# Designing a minibinder against an Fe2OG dioxygenase domain

The target is an Fe2OG dioxygenase domain-containing protein from Planctomycetota.

Target sequence: MAEWIDIRDGGQFLYDPTFCSPEEADTLFAWLRTSIAWKQEAVRGKPLPRLNAWFADEGLKYSYSGLSHLGTGWLPELEEIRSAVETTSGTTFNSLLLNLYRDGQDSIGFHTDAEPELGENPAVATVSFGSVREFVLKHRKARETLSYQLGHGSLFVMGGTSQHHWLHALPKTEEALGERVSLTFRRIVGTRA

Starting binder: MDLNKLSDEEFKELFKDYREVLEKSPSIIKDLKKFYSEWLKNLTKEEYIDGIEEYIYRKYIGR

The two are predicted to dock like this:
């Protein structure tokens, strides 16, 4: 049974490497690859090093950096995953950011999910499919690095004060890797339309 | 590297591929200087650059 583990400065992590059975993970991964409208966003023609998609509760308005996004609802398969994540983590979520990492050169740089729109101490849950990738956390003050090998069908949840004290990343690697999909659940604290 | 020691123009030159974005949103440089200056000794140069690029992406995509 996966449990919350306390980490430095009030952070908490929950890691369940067997959140999905291998058969469930295979089925969901195949569905995600064929059913999600993946796109590569760009800033002034400079593309992100990954593809993505976003879902949120119907009518939920998410405004960040002067830009607004409106939730149009969930696909049933994603709702089912969300429900299982909520049961395991004890936290509710209303939005989902999906990322597709095509190979080891796709990545996400060190960041936090600490914007006010996510509340004071957000929980951030990630379910992973496909290639195993290293997920790295670095503490803002202490010289401490943690890593998790996020594998096919695994769940990793960042809770407590972790977004205020730890950066996280999926670094680029020279290893020859297949695709990875991540489903990152967040709770947006905002007005509904 | 200490971002707080760079002028805004020096910062824009360091991240020159994003110059137009940084000029349209001057608060980004201030926020990045504050956010990443505390983490400098814990990141390699490559990690640091990737993190700043990630912040710029998230700021302009809005997620």
């Amino acid at each position: 049974m996966a449990e919350w583990i306390d980490i430095r400065d009030g952070g908490q992590f929950l890691y369940d490497p067997t959140f999905c059975s291998p058969e469930e993970a295979d089925t969901l991964f195949a569905w995600l690859r064929t059913s999600i409208a993946w796109k590569q966003e760009a800033v002034r023609g400079k593309p992100l090093p990954r593809l993505n998609a976003w879902f949120a509760d119907e009518g939920l308005k998410y405004s960040y950096s002067g830009l607004s996004h409106l939730g149009t609802g969930w696909l049933p398969e994603l709702e089912e995953i969300r429900s299982a994540v909520e049961t395991t983590s004890g936290t509710t979520f209303n939005s989902l950011l999906l990322n597709l990492y095509r190979d080891g050169q796709d990545s996400i740089g060190f960041h936090t999910d600490a914007e006010p729109e996510l509340g004071e101490n957000p929980a951030v849950a990630t379910v992973s499919f496909g290639s195993v990738r290293e997920f790295v956390l670095k503490h803002r003050k202490a010289r401490e690095t943690l890593s998790y090998q996020l594998g096919h069908g695994s769940l990793f949840v960042m809770g407590g004060t972790s977004q205020h004290h730890w950066l996280h990343a999926l670094p680029k690697t020279e290893e020859a890797l297949g695709e990875r999909v991540s489903l990152t659940f967040r709770r947006i604290v905002g007005t509904r339309a | 590297m200490d971002l707080n020691k760079l002028s805004d123009e020096e910062f824009k030159e360091l991240f020159k591929d994003y110059r137009e974005v940084l000029e349209k949103s001057p608060s980004i440089i201030k926020d990045l200087k504050k956010f990443y200056s505390e983490w400098l000794k814990n990141l390699t140069k490559e990690e640091y650059i990737d993190g700043i690029e990630e912040y710029i992406y998230r700021k302009y995509i809005g997620r």

Every structure and binding outcome here is a computer prediction, not a laboratory measurement.

## Trial 1

What happens when we change glycine 51 to alanine in the binder's fourth helix? The mutant outperforms the starting design in silico and becomes the reference, the best design so far. Gly51 only grazes target Phe110, whereas alanine rests against it. The added methyl group probably helps through nonpolar contact and by steadying the helix.

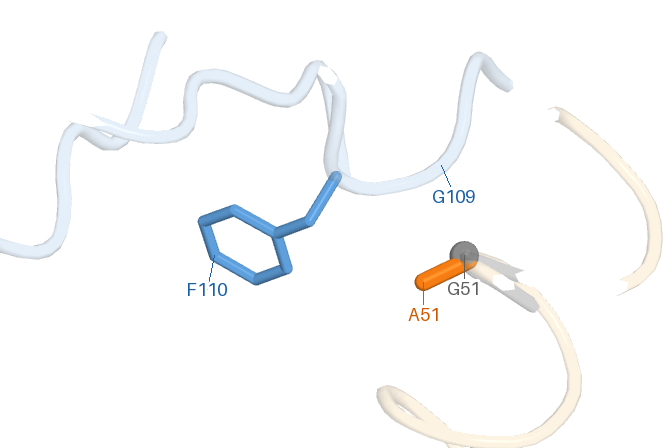
Glycine 51 to alanine near Gly109 and Phe110, with the old side chain gray, the new one orange and target residues blue. The close-ups each come from a single predicted structure, whose polar contacts are dashed; some don't hold up in repeat predictions, and the text doesn't count them.

## Trial 2

Suppose we now take binder alanine 51 to serine? The calculation disfavors it, so alanine stays. Serine still touches target Phe110 and adds a hydrogen bond to its backbone. That bond may not repay the cost of taking a hydroxyl out of water, and serine is also a poorer helix former.

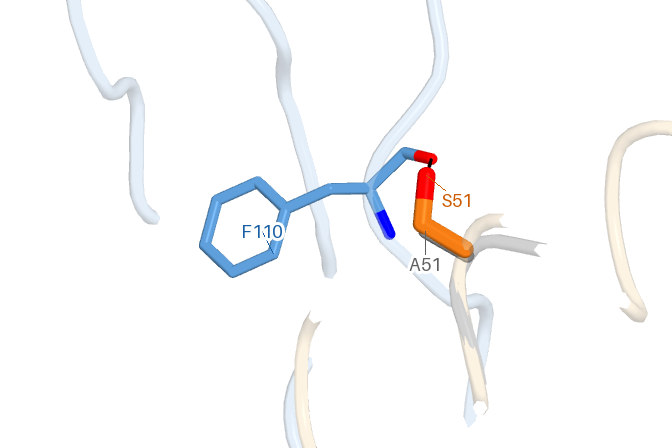
Alanine 51 to serine, beside target Phe110.

## Trial 3

What about tyrosine 18 to tryptophan, in a binder loop? This ranks lower than the reference. Both rings lie against target Val43 and Lys46, so the larger one finds no new partner. Binder Tyr60 loses touch with target Arg44 while binder Asn42 gains hydrogen bonds, leaving no clear explanation.

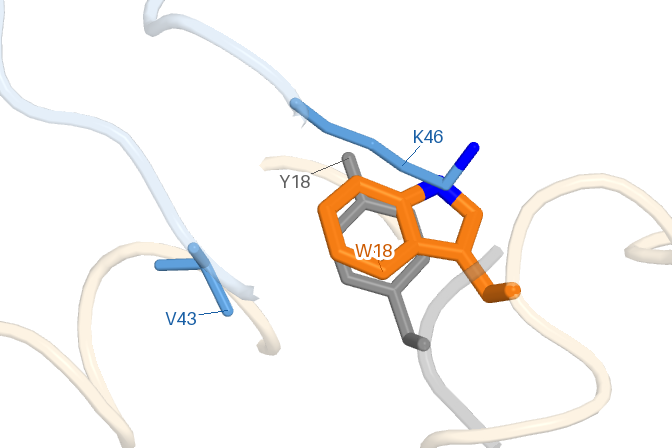
Tyrosine 18 to tryptophan, with target Val43 and Lys46.

## Trial 4

How does the binder's fourth helix respond to changing glutamate 54 to proline? The design underperforms badly in silico. Glu54 forms a salt bridge with target Arg50 and fits against Ile108, Gly109 and His111; proline retains only His111. Besides removing the charge, proline lacks a backbone NH and probably strains the helix.

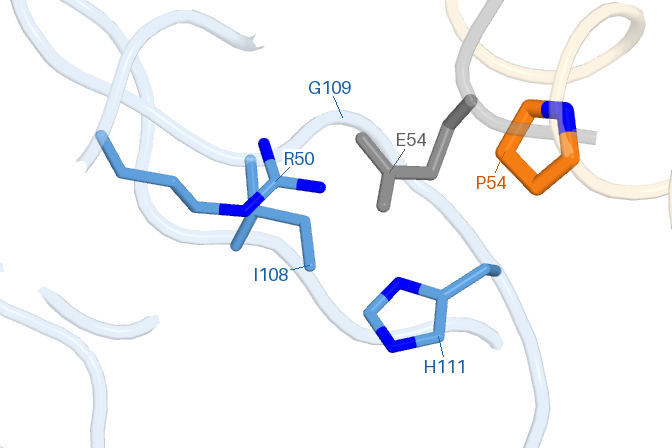
Glutamate 54 to proline, with target Arg50, Ile108, Gly109 and His111.

## Trial 5

And binder glutamate 54 to tryptophan? The calculation strongly disfavors it. The ring reaches target Ile108 and His111, but the Arg50 salt bridge and the Gly109 contact disappear. Bulk seems a poor substitute for charge here.

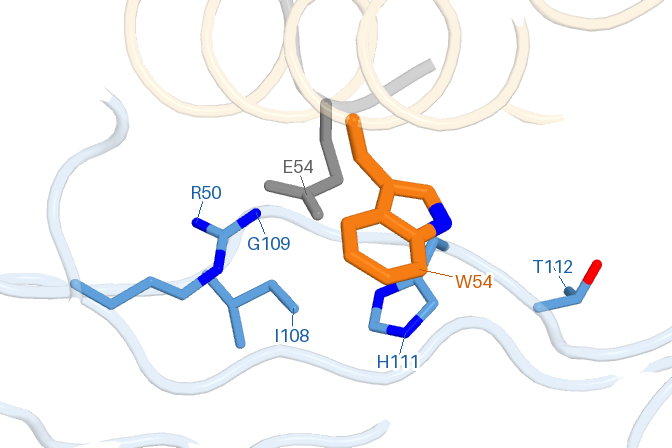
Glutamate 54 to tryptophan, with target Arg50, Ile108, Gly109, His111 and Thr112.

## Trial 6

What if we reverse the charge, taking binder glutamate 54 to lysine? This ranks far below the reference. The prediction yields no reliable arrangement of the complex, so we cannot read new contacts from it. Repulsion from target Arg50, the glutamate's partner, is a plausible cause.

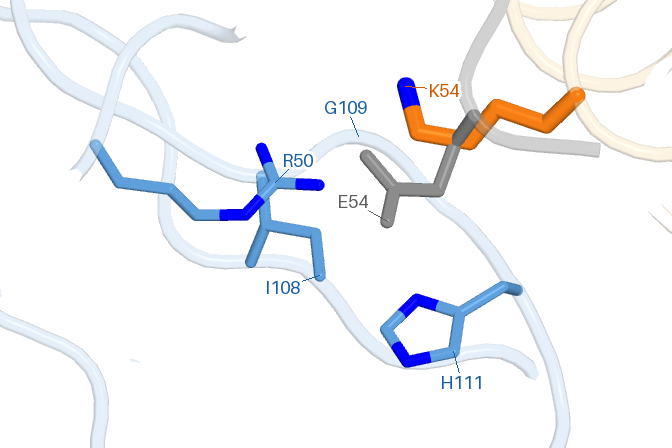
Glutamate 54 to lysine, with target Arg50, Ile108, Gly109 and His111.

## Trial 7

Moving to the binder's third helix, what follows from changing tryptophan 39 to asparagine? The mutant underperforms in silico. Trp39 spreads across target Thr112, Arg140 and the stretch from His164 to Leu167. Asparagine reaches only Arg140, and its hydrogen bond there apparently cannot replace the broad surface that the ring covers.

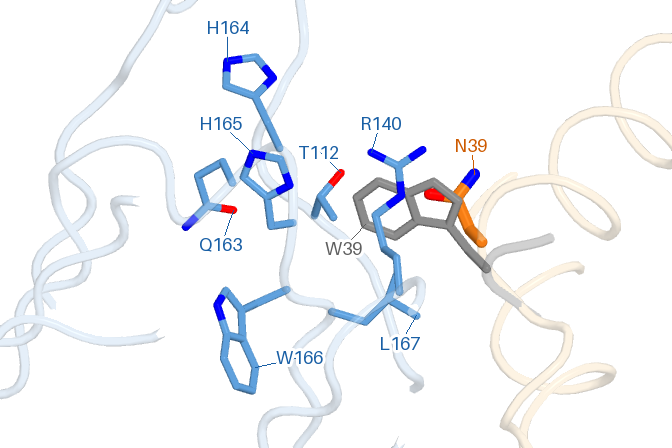
Tryptophan 39 to asparagine, with target Thr112, Arg140 and Gln163 through Leu167.

## Trial 8

How does the neighboring binder mutation, glutamate 38 to phenylalanine, fare? It ranks lower than the reference. Glu38 merely brushes target Arg140 and Lys141, and phenylalanine only skims Arg140. The change probably leaves a greasy ring exposed while removing a negative charge from positive surroundings.

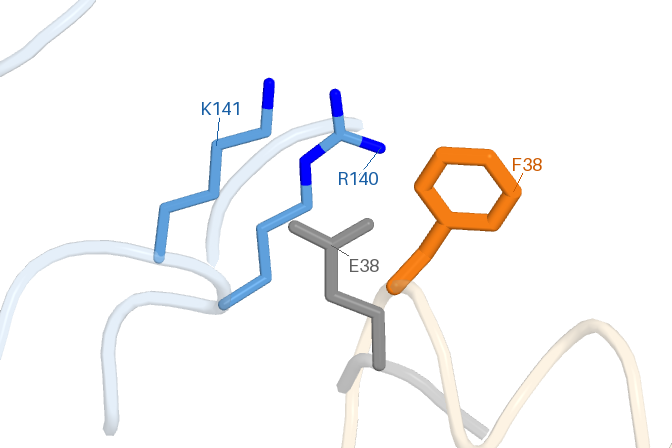
Glutamate 38 to phenylalanine, near target Arg140 and Lys141.

## Trial 9

Back in the binder's fourth helix, what does glutamate 53 to tryptophan do? It is heavily disfavored by the calculation. A salt bridge to target Lys46 gives way to ring contacts with Val43, Lys46, Leu48 and Pro49. Meanwhile, binder Glu54, Ile61 and Arg63 lose contact with target His111, Glu41 and His69, respectively. The ring may gain its place by unsettling the rest of this binder segment.

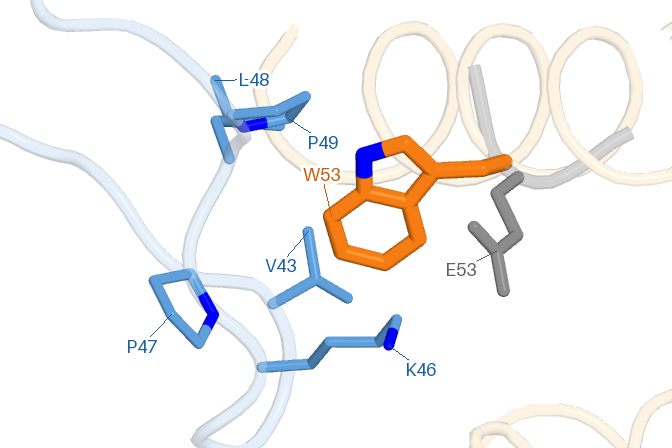
Glutamate 53 to tryptophan, with target Val43 and Lys46 through Pro49.

## Trial 10

What do we get from binder alanine 51 to phenylalanine? It ranks about level with the reference, and alanine is kept. The ring extends beyond target Phe110 to His111 and Leu167, but binder Leu43 loses its own contact with Phe110. The site evidently has room for a larger nonpolar group, whose gains and losses may cancel.

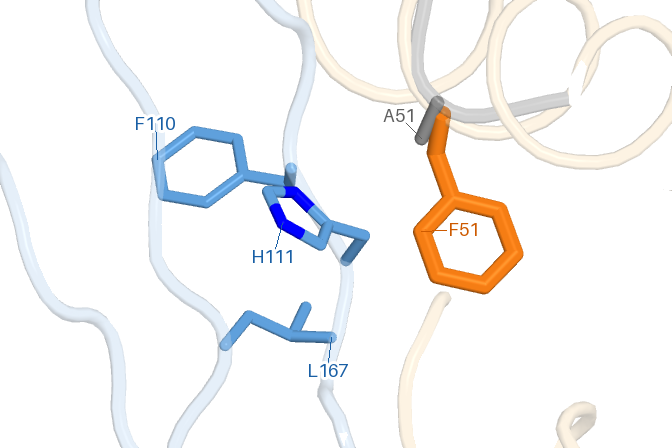
Alanine 51 to phenylalanine, with target Phe110, His111 and Leu167.

## Trial 11

How does binder glutamate 54 to phenylalanine compare with the reference? It underperforms in silico, though less severely than tryptophan. This ring also meets target Ile108 and His111 while giving up Arg50 and Gly109. Its smaller size may be easier to accommodate, but it cannot supply the salt bridge.

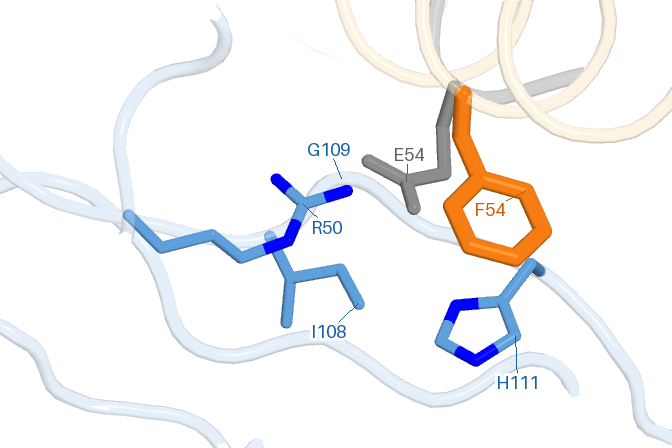
Glutamate 54 to phenylalanine, with target Arg50, Ile108, Gly109 and His111.

## Trial 12

What if we keep the shape and remove the charge, changing binder glutamate 54 to glutamine? The calculation disfavors this too. Glutamine preserves the contacts with target Ile108, Gly109 and His111, but offers Arg50 a hydrogen bond in place of a salt bridge. This close comparison is our best evidence that the negative charge itself matters.

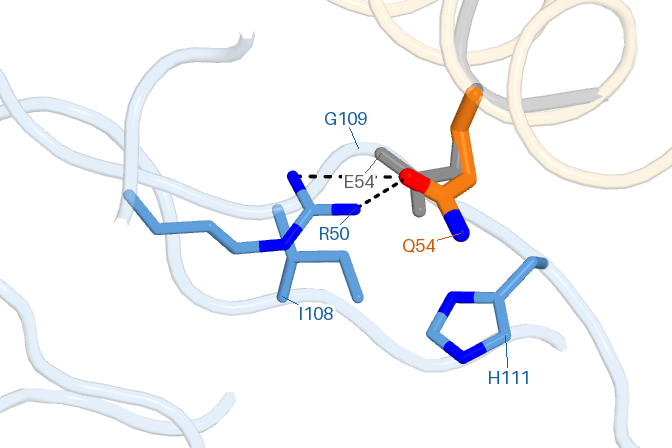
Glutamate 54 to glutamine, with target Arg50, Ile108, Gly109 and His111.

## Trial 13

Where does binder glutamate 38 to tyrosine land? It ranks below the reference. Tyrosine leans on target Arg140 more fully than glutamate does, while binder Trp39 loses contact with target His164. Since both aromatic replacements fall short, the acid's attraction to nearby Arg140 and Lys141 may be worth more than a ring.

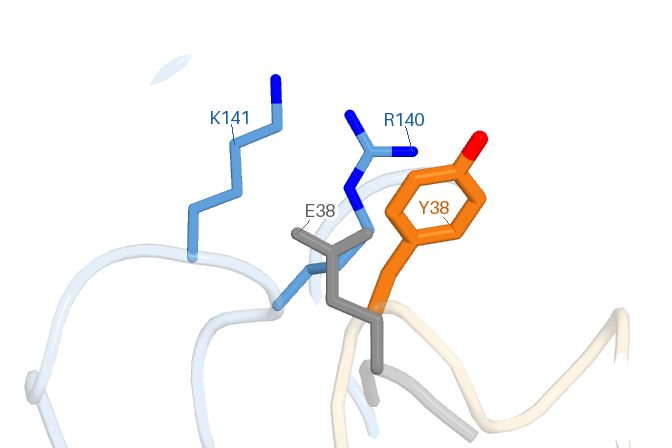
Glutamate 38 to tyrosine, near target Arg140 and Lys141.

## Trial 14

In the binder's second helix, what comes of changing valine 21 to alanine? The calculation favors it, and it becomes the new reference, carrying Ala51 along. Val21 presses against target Arg44, whereas alanine has only glancing contact with Val43 and Arg44. Elsewhere, binder Phe35 regains target Leu167, and binder Tyr57 recovers a hydrogen bond to the target's Pro47 backbone, though other contacts are lost. The smaller side chain may let the binder settle better, and alanine suits a helix better than branched valine.

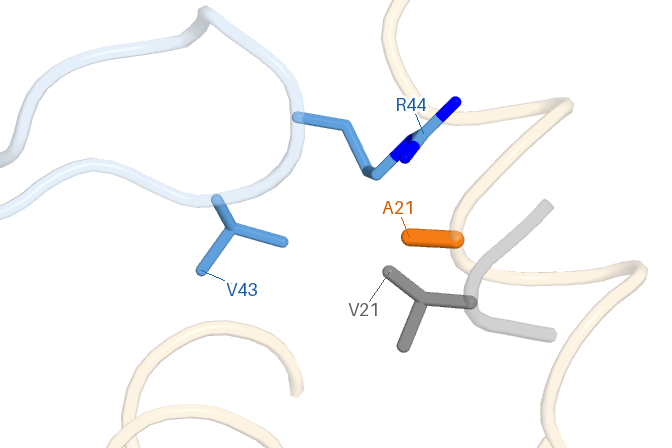
Valine 21 to alanine, beside target Val43 and Arg44.

## Trial 15

At the binder's C-terminus, what is the effect of arginine 63 to threonine? The design ranks far lower than the new reference. Arg63 forms a salt bridge with target Glu41, hydrogen-bonds to Asn52 and lies along Trp54 and His69. Short, neutral threonine loses all of these and just grazes Leu67. The distant salt bridge from binder Glu20 to target Arg44 also breaks, suggesting that the arginine helps position the whole binder.

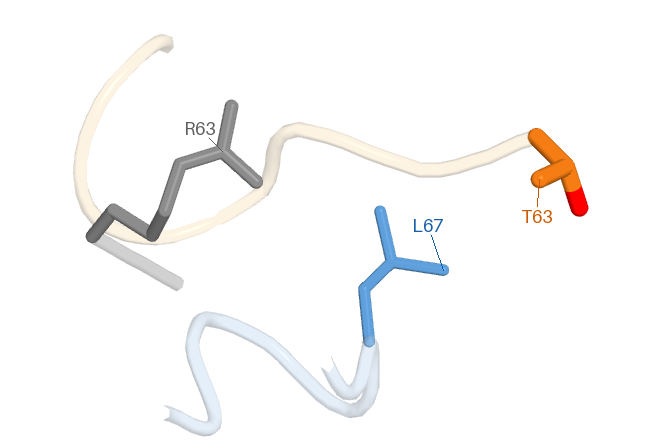
Arginine 63 to threonine near target Leu67, with the old binder superimposed on the new pose.

## Trial 16

And isoleucine 61 to valine, late in the binder's fourth helix? It underperforms by a wide margin in silico, so isoleucine stays. Ile61 nestles against target Glu41, Val43 and Leu48, and its backbone hydrogen-bonds to His69. Valine, one carbon shorter, keeps only the Glu41 contact. Isoleucine's extra reach probably secures this end of the helix against a nonpolar patch.

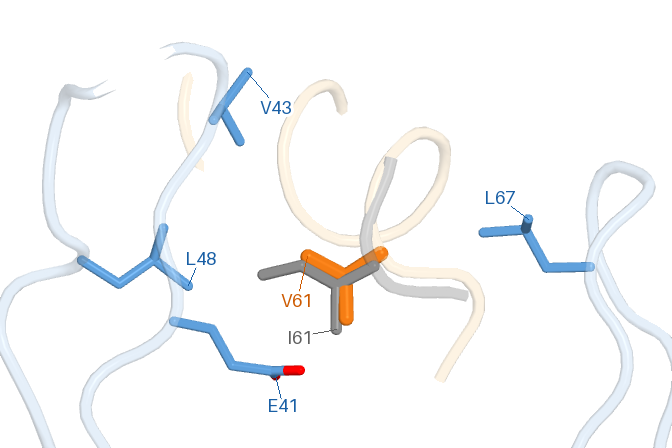
Isoleucine 61 to valine, with target Glu41, Val43, Leu48 and Leu67.

## What does this target want from a binder?

The best design combines glycine 51 to alanine with valine 21 to alanine. It ranks far higher than the start, and its interface is predicted with confidence.

Final binder: MDLNKLSDEEFKELFKDYREALEKSPSIIKDLKKFYSEWLKNLTKEEYIDAIEEYIYRKYIGR

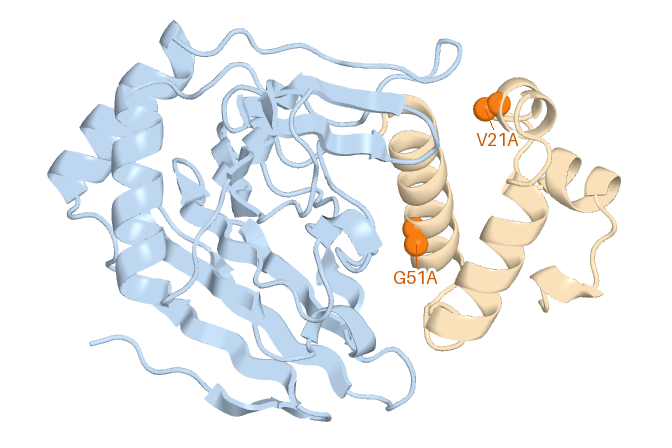
The final complex, with the target pale blue, the binder pale orange and the changed side chains as orange spheres.

The predictions favor a negative charge at binder position 54, facing target Arg50, and a long, positive side chain at 63, reaching target Glu41. They favor a broad aromatic ring at 39, over the target's His164 to Leu167 stretch, and isoleucine's full length at 61, against target Val43 and Leu48.

Position 51 does best with a nonpolar side chain against target Phe110, and alanine is enough. At 21, beside target Arg44, alanine is preferred to valine. Binder Tyr57 against the target's Pro47 loop, Arg58 paired with target Asp113 and Glu115, and Glu47 paired with target Lys138 also support the modelled interface, though no trial tests them.

The calculations argue against shortening the side chains at binder positions 39, 61 and 63, replacing the glutamates at 38, 53 and 54 with aromatic rings, or otherwise removing the charge at 54. They also disfavor serine at 51 and tryptophan at 18. Here, touching more of the target does not by itself improve predicted binding.